# Nanobody variants against a bacterial tail assembly chaperone

The starting design is a 119-residue nanobody that lies against a largely helical surface of its target, a bacterial tail assembly chaperone, using all three CDRs and part of its framework.

Target sequence: MDLNELVVTDAELNVVDSGAWVAPDNAGDLELFVCGMGSKEVRKAAQAKQAAMRAKNRGKELTDEQNHKNGEELLYEVVLKDWRGLKQDGKDVPYSKEKAKELITSRNFKRFSELVFECASKIDGDAKAFVEAATKN

Starting nanobody: DVQLVESGGGLVQAGGSLRLSCAASGFTFSDYSMYWGRQAPGKGREWVSGIRYWDGSTYYADSVKGRFTISRDNAKNTLYLQMNNLKPEDTALYYCARRSDEPGFELYWGQGTQVTVSS

A model of the two together, with the target as the first chain:
């Protein structure tokens, strides 16, 4: 066996960090370009948001509303990086960070954030993200 | 308070089947997507399956596709995982979960139910 057949490239090891195009099940032609929920970029951004907010709270725990805002920001700033095949009224909706923010933060588009979560989970999302939510039980 | 209580775990021979249940309370069950995750010895937690609240469609990790089936009974506030053709590598603590009303990474989940598959 050649050792080169056993090599896993840095890109393969970092698919969670790099992202990939993912189609949610039963969503027509929609594809989302997402990184994993446990990606280095998400973890770094989450830590920075928590540190900044704790400084503002003078060391106290983040409120539920603050945690909600941080989570939405992580989804549209970091996790969701592009899409294709999204339409509204028969017209293509091109990706932008502004549109991603609108879709993820709007109650009328609540189902969109679920599809972002689904797609990030499919690209071998880090189980550590589930652990962070468990502390609420 | 949101509560999720898993049951149905146990010891089973390879090739066997188990059905896990998750009793949910403290929220309107039918309004939420639900999930199963697991944690095997020596591994981190991994996502196993999900079921969408709006149309009941399901999705699975590649490692369980074709062997596991997620389902729900909204009248009984209960989530299920039917596990068929079990393998030793399916040995894990299994958790059901619900997304928080809050940000997209947060989950409520229970204490888990142990599944052990002997060879």
């Amino acid at each position: 066996m050649d050792l080169n057949e056993l090599v896993v490239t840095d890109a393969e090891l970092n698919v969670v960090d790099s992202g990939a195009w993912v189609a949610p099940d039963n969503a027509g032609d929609l594809e989302l370009f997402v990184c994993g929920m446990g990606s280095k970029e998400v973890r770094k951004a989450a830590q920075a948001k928590q540190a900044a907010m704790r400084a503002k709270n003078r060391g106290k725990e983040l409120t539920d509303e603050q945690n909600h805002k941080n989570g939405e920001e992580l989804l549209y700033e970091v996790v969701l990086k592009d899409w294709r095949g999204l339409k509204q009224d028969g017209k293509d909706v091109p990706y932008s960070k502004e549109k991603a923010k609108e879709l993820i933060t709007s109650r009328n588009f609540k189902r969109f954030s679920e599809l972002v979560f689904e797609c990030a989970s499919k690209i071998d999302g880090d189980a550590k993200a589930f652990v962070e939510a468990a502390t609420k039980n | 308070d949101v509560q999720l209580v898993e049951s149905g775990g146990g010891l089973v021979q390879a090739g066997g089947s188990l059905r896990l249940s998750c009793a949910a309370s403290g929220f309107t069950f039918s309004d939420y997507s639900m999930y199963w995750g697991r944690q095997a010895p020596g591994k981190g937690r991994e996502w196993v399956s999900g079921i969408r609240y709006w149309d009941g469609s399901t999705y699975y990790a590649d490692s369980v596709k074709g062997r596991f089936t997620i389902s729900r009974d909204n009248a009984k506030n209960t989530l299920y995982l039917q596990m068929n053709n079990l393998k030793p590598e399916d040995t894990a603590l299994y958790y059901c979960a619900r997304r928080s009303d809050e940000p997209g990474f947060e989950l409520y989940w229970g204490q888990g139910t142990q599944v052990t598959v002997s060879s």

Numbering runs sequentially along each chain, without an antibody scheme. The binder's Y35, W47, R52, W54, Y59 and R99 line the target helix that spans K110 to K122. Binder F105 rests among the target's hydrophobic M37, L74, L75 and V79, while binder E106, L107 and Y108 meet the target's C-terminal tail.

All structures here are models, and every effect on binding is predicted from them rather than measured. Each candidate is made from and compared with the incumbent, the best design so far.

## T58A

Binder T58, in CDR2, only grazes target D25. Replacing it with alanine is predicted to leave binding about the same. A58 keeps that marginal contact, which suggests that the threonine side chain contributes little. The starting design remains the incumbent.

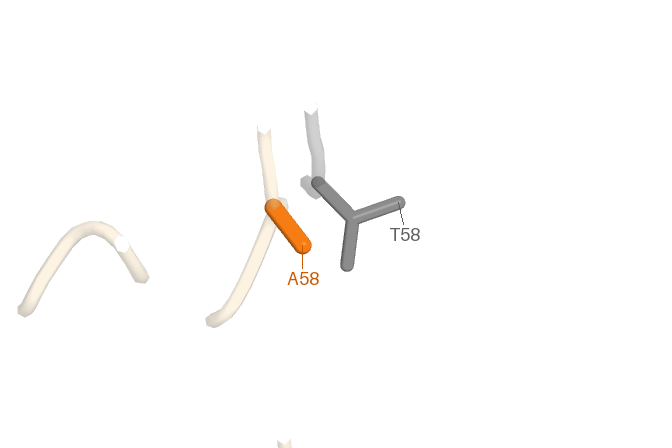
T58A, with the old side chain gray and the new one orange; target residues are blue in close-ups, but none is near enough to appear here. The close-ups each come from a single predicted structure, whose polar contacts are dashed; only those that persist from model to model count as bonds in the text.

## R52D

In CDR2, R52 forms a salt bridge with target E118 and a hydrogen bond to the backbone of target D25. Aspartate here is predicted to weaken binding, and the mutation is dropped. The candidate cannot be placed reliably on the target, but a short, negative side chain is plausibly a poor match for these acidic neighbours.

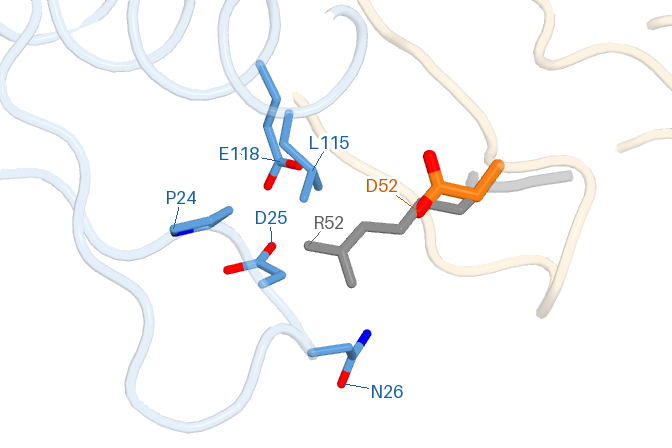
R52D beside target P24, D25, N26, L115 and E118.

## Y53K and G104A

Y53 in CDR2 brushes target K110, R111 and E114, and G104 in CDR3 lies at the edge of target G71 and L75. Together, Y53K and G104A are expected to reduce affinity, so neither is kept.

The modelled placement is too uncertain to assign new contacts. Lysine may be repelled by the basic target residues, or alanine may crowd the CDR3 loop, but this candidate cannot separate the two.

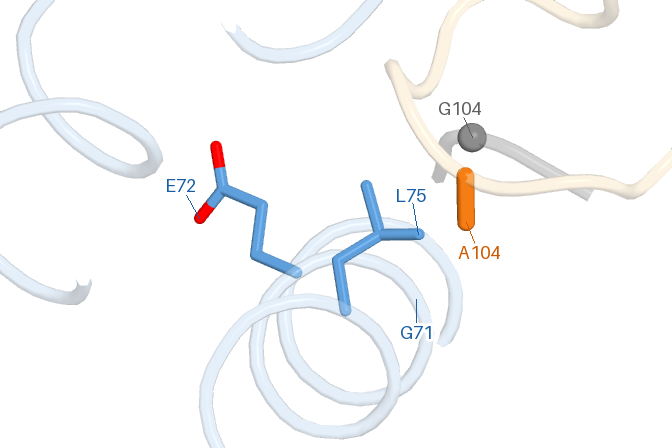
G104A with target G71, E72 and L75.

## P103G

P103 in CDR3 makes only light contact with target H68 and E72. Glycine in its place is predicted to strengthen binding, and this candidate becomes the incumbent.

G103 has the same faint contacts, so they do not explain the gain. Elsewhere, binder S57 gains a hydrogen bond to target N26, binder L107 moves from target F130 to F117, and binder Y35 loses its hydrogen bond to target E114. Removing proline's rigid ring may let the loop settle more comfortably.

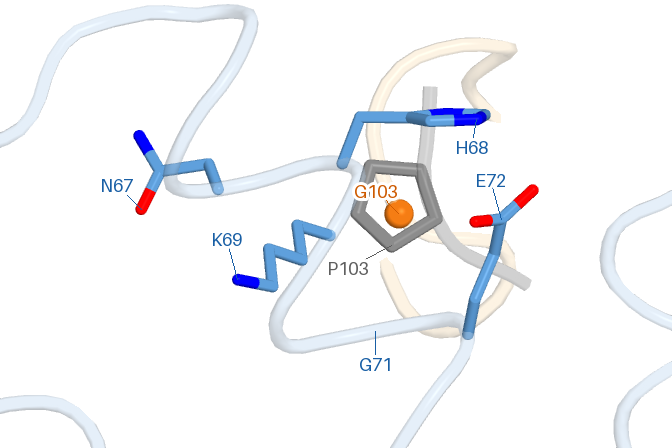
P103G near target N67, H68, K69, G71 and E72.

## L107V

In the incumbent, L107 of CDR3 leans on target F117. Shortening it to valine is predicted to boost binding greatly, and L107V joins P103G in a new incumbent.

V107 sits against target A133 and forms backbone-to-backbone hydrogen bonds with target A134 and K136. Valine is β-branched and favors an extended backbone, which may help this stretch pair with the target's tail like a β-strand. Binder W47 now contacts target F117, and binder Y35 regains its hydrogen bond to target E114.

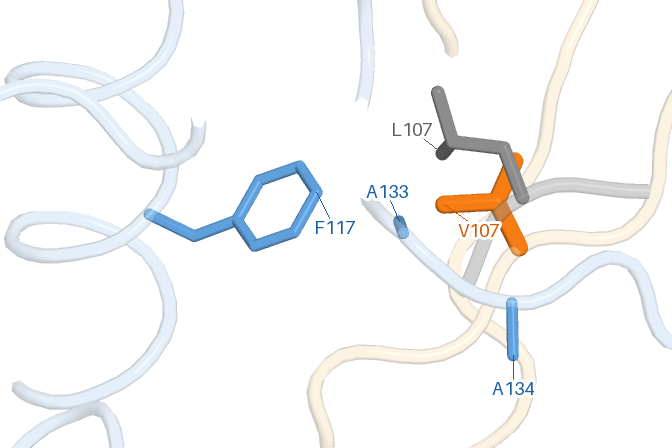
L107V with target F117, A133 and A134.

## R99M and E106V

Both positions are in CDR3. R99 hydrogen-bonds to target S113, forms a salt bridge with target E114 and lies against target F117, while E106 pairs with the charge of target K136. The combination of R99M and E106V is expected to reduce affinity sharply and is set aside.

M99 still contacts target E114 and F117, V106 only skims F117, and the pose shifts. Losing the charge pairs is a likely cause, though each mutation's share is unknown.

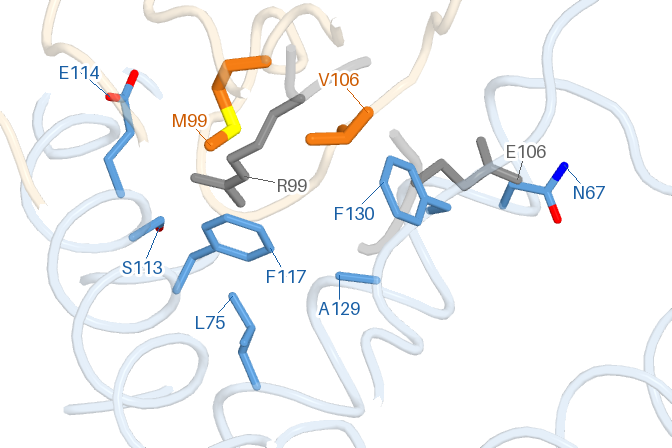
R99M and E106V among target N67, L75, S113, E114, F117, A129 and F130.

## R99W

Here R99 alone changes, putting tryptophan where arginine engages target S113, E114 and F117. Binding is predicted to weaken greatly, and the incumbent stands. W99 rests on target E114 and F117 in a shifted pose, without the salt bridge or the hydrogen bonds to S113. A large ring apparently cannot replace those polar interactions.

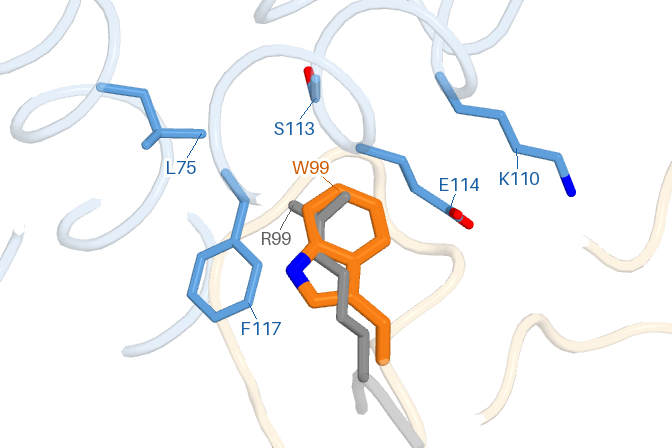
R99W beside target L75, K110, S113, E114 and F117.

## Y35L

Y35 in CDR1 hydrogen-bonds to target E114 and sets its ring against target F117. The leucine candidate is predicted to diminish binding markedly and is not kept. L35 hardly reaches F117, the pose shifts, and binder R45 loses its backbone hydrogen bond with target V131. Leucine probably lacks the reach and flat surface this site favors.

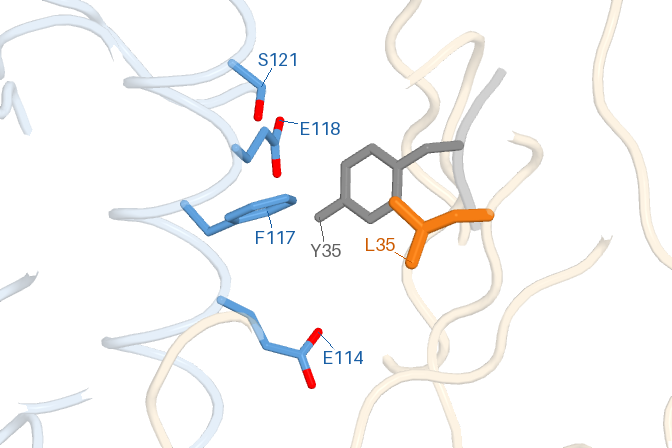
Y35L facing target E114, F117, E118 and S121.

## R99N and V107Y

Within CDR3, R99 holds target S113, E114 and F117, while V107 runs along target A133, A134 and K136. With asparagine at 99 and tyrosine at 107, affinity is expected to fall steeply, so the incumbent is unchanged.

No dependable model of the complex emerges. Asparagine may be too short to stand in for arginine, and tyrosine may be too bulky beside the tail, but neither effect is isolated here.

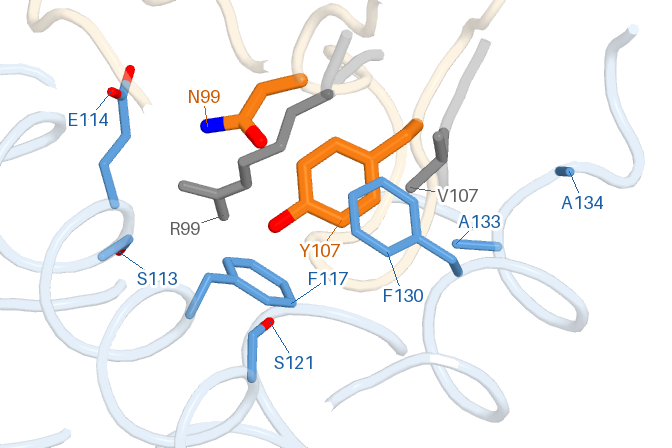
R99N and V107Y with target S113, E114, F117, S121, F130, A133 and A134.

## R99F

This candidate offers phenylalanine to the site that binder R99 occupies beside target S113, E114 and F117. The mutation is predicted to weaken binding severely and is discarded. F99 touches target E114 and F117, but the polar bonds are gone and the nanobody shifts. As with tryptophan, an aromatic neighbour for F117 seems a poor trade for the charge.

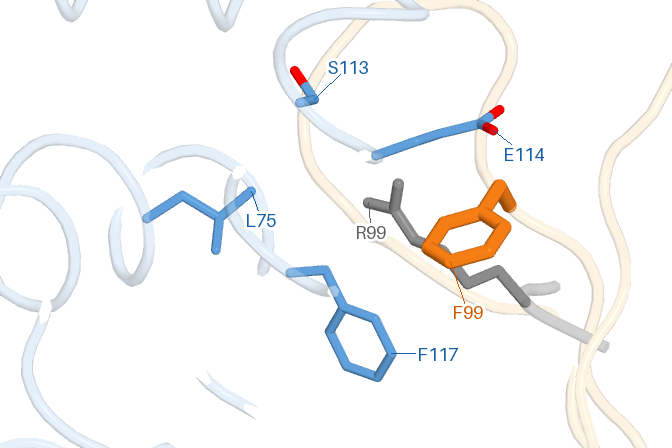
R99F near target L75, S113, E114 and F117.

## D101S and E106S

Two acidic CDR3 residues become serine: D101, which hydrogen-bonds to target H68, and E106, which forms a salt bridge with target K136. The pair is expected to reduce affinity substantially, and neither is carried forward.

In the shifted pose, S101 is only loosely near target D64, N67 and H68, and S106 near target F130, V131 and E132. The acids may help hold CDR3 between helix and tail, though either mutation could account for most of the loss.

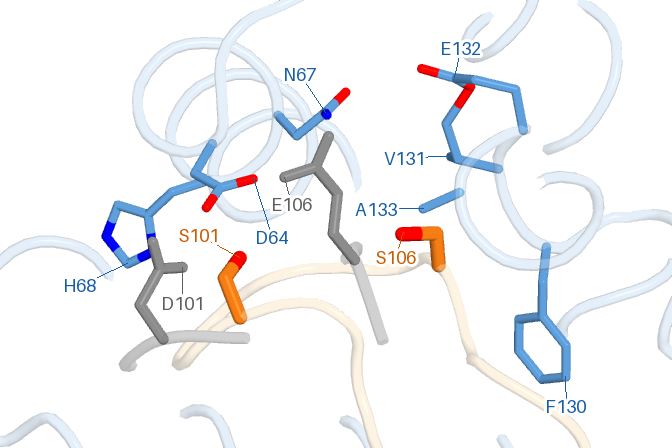
D101S and E106S with target D64, N67, H68 and F130 through A133.

## Y35R

Arginine replaces binder Y35, the CDR1 partner of target E114 and F117. A large loss of binding is predicted, so tyrosine stays.

R35 forms a salt bridge with target E114 and still meets F117, so its own contacts do not explain the result. The pose shifts, however, and binder R45 and W47 lose interactions with target V131. Taken with Y35L, this suggests that tyrosine's shape helps seat the whole nanobody.

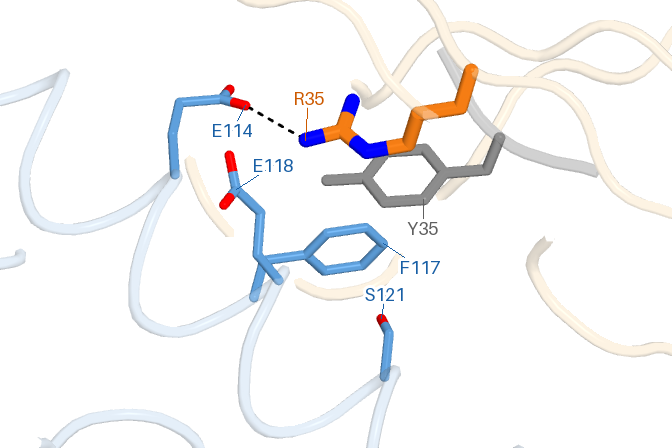
Y35R facing target E114, F117, E118 and S121.

## R99L

Leucine, a compact aliphatic residue, takes the place of binder R99 next to target S113, E114 and F117. This is predicted to diminish binding greatly, and the incumbent holds. Only the contact with F117 survives. Because the overall pose does not shift here, the missing salt bridge and hydrogen bonds are the simplest explanation.

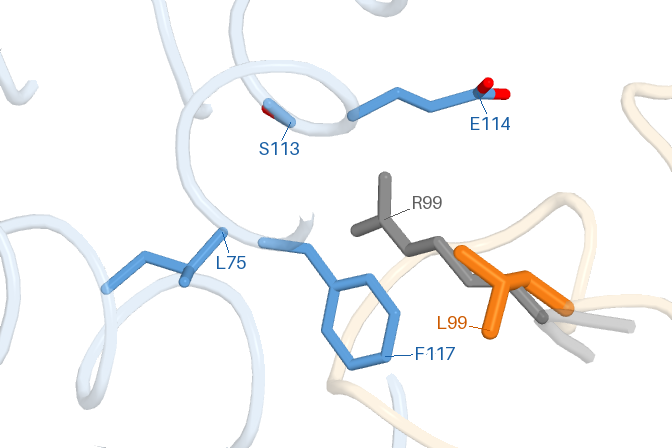
R99L beside target L75, S113, E114 and F117.

## Y59L

In the incumbent, Y59 of CDR2 lies along target E118, S121 and K122 and hydrogen-bonds to S121. Leucine is expected to reduce affinity considerably and is not adopted. L59 contacts target D25 and E118, leaving S121 and K122 behind. The ring and hydroxyl of tyrosine probably allow it to span this turn of the helix.

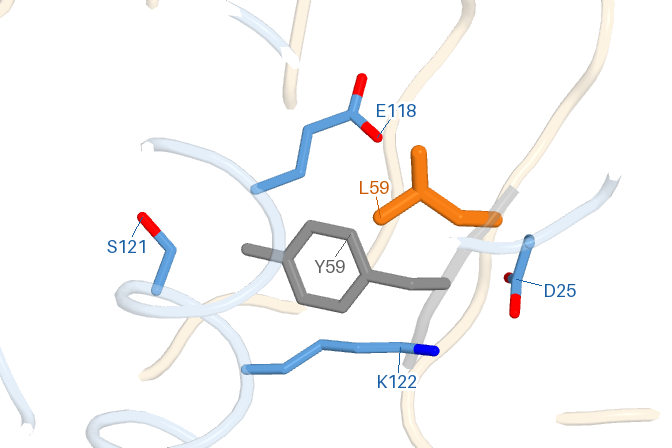
Y59L with target D25, E118, S121 and K122.

## S33Y and T58A

S33 in CDR1 hydrogen-bonds to target E114, while T58 in CDR2 scarcely reaches target D25. Combined, S33Y and T58A are predicted to strengthen binding, and both enter the incumbent.

Y33 lies across target E114 and E118 and hydrogen-bonds to E118, while A58 remains peripheral. Binder F105 gains a backbone hydrogen bond with target A134, although binder Y35 loses its bond to target E114. Since T58A alone made little difference in the starting design, the larger contact surface of Y33 is the likelier source of the gain.

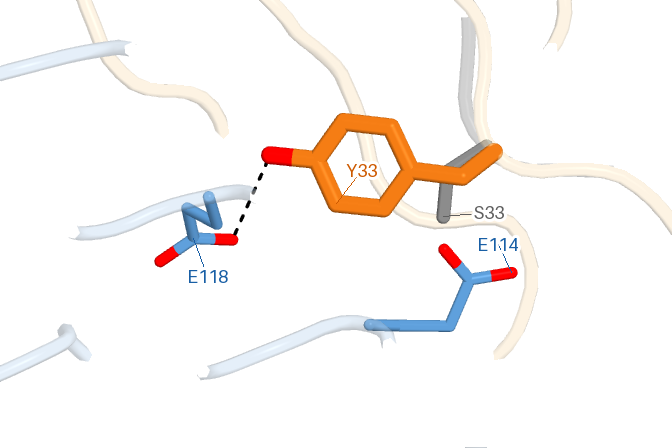
S33Y against target E114 and E118.

## R52D in the updated incumbent

Binder R52 still links the backbone of target D25 to the side chain of target E118. In this background, aspartate is predicted to weaken binding drastically, and arginine is retained. Again the complex cannot be modelled with confidence. Both R52D results fit the idea that this acidic patch disfavors another negative charge.

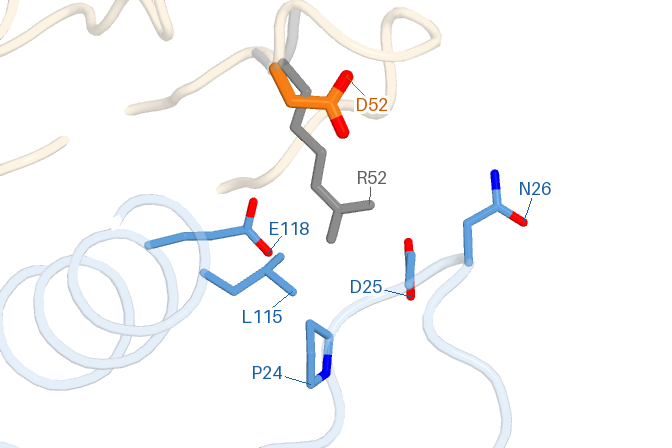
R52D, laid onto the earlier design's pose, with target P24, D25, N26, L115 and E118.

## R99M

Methionine now replaces binder R99, still bound to target S113, E114 and F117, with no accompanying mutation. Affinity is expected to drop sharply, so the incumbent stays. M99 keeps only the contact with F117. Methionine resembles arginine's flexible stem, which points to the charged, hydrogen-bonding tip as the part that matters.

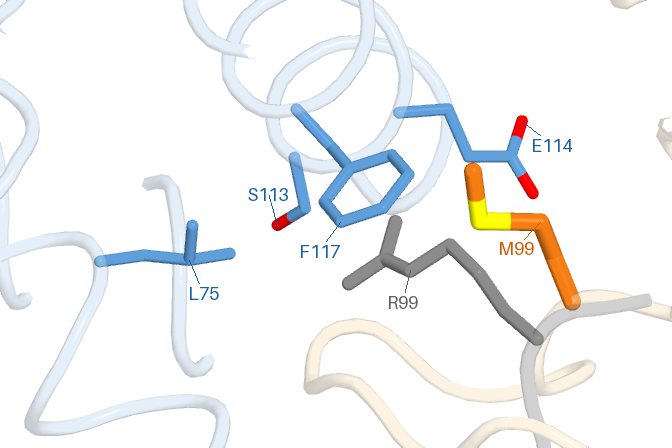
R99M near target L75, S113, E114 and F117.

## The design with S33Y, T58A, P103G and L107V

The best design in the series carries these four mutations. It is predicted to bind far more strongly than the starting design, and its interface is modelled with confidence.

Final nanobody: DVQLVESGGGLVQAGGSLRLSCAASGFTFSDYYMYWGRQAPGKGREWVSGIRYWDGSAYYADSVKGRFTISRDNAKNTLYLQMNNLKPEDTALYYCARRSDEGGFEVYWGQGTQVTVSS

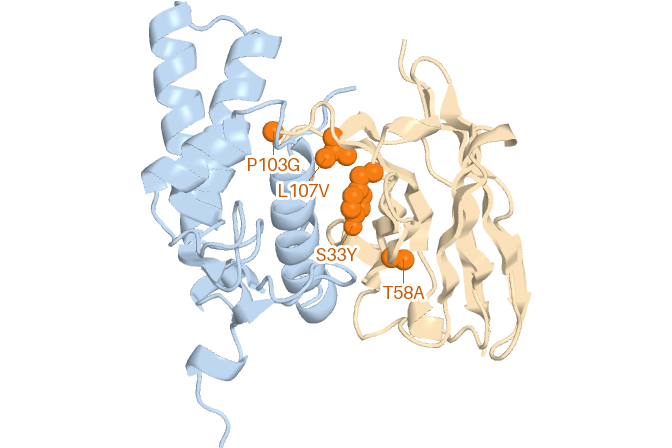
The whole final complex, with the target pale blue, the binder pale orange and the side chains that differ from the start as orange spheres.

## What this target wants from a binder

Along the target helix bearing E114, F117 and E118, the predictions favor arginines and tyrosines in specific places. Binder R99 pairs with target E114 and binder R52 with target E118, while tyrosines at binder positions 33, 35 and 59 cover the helix, with Y33 and Y59 adding hydrogen bonds. Binder position 58 accepts either threonine or alanine.

In CDR3, the models favor glycine over proline at 103 and valine over leucine at 107, where the binder's backbone pairs with the target's tail. Binder F105 fills a hydrophobic patch, and binder W47 and W54 add nonpolar contact, though none of these is varied here. Keeping binder D101 and E106 also looks prudent, on the evidence of paired mutations only.

The predictions argue against a hydrophobic residue at binder position 99, an acid at 52, or leucine at 35 or 59. They also disfavor arginine at 35, where a new salt bridge comes with a shifted pose and much weaker predicted binding.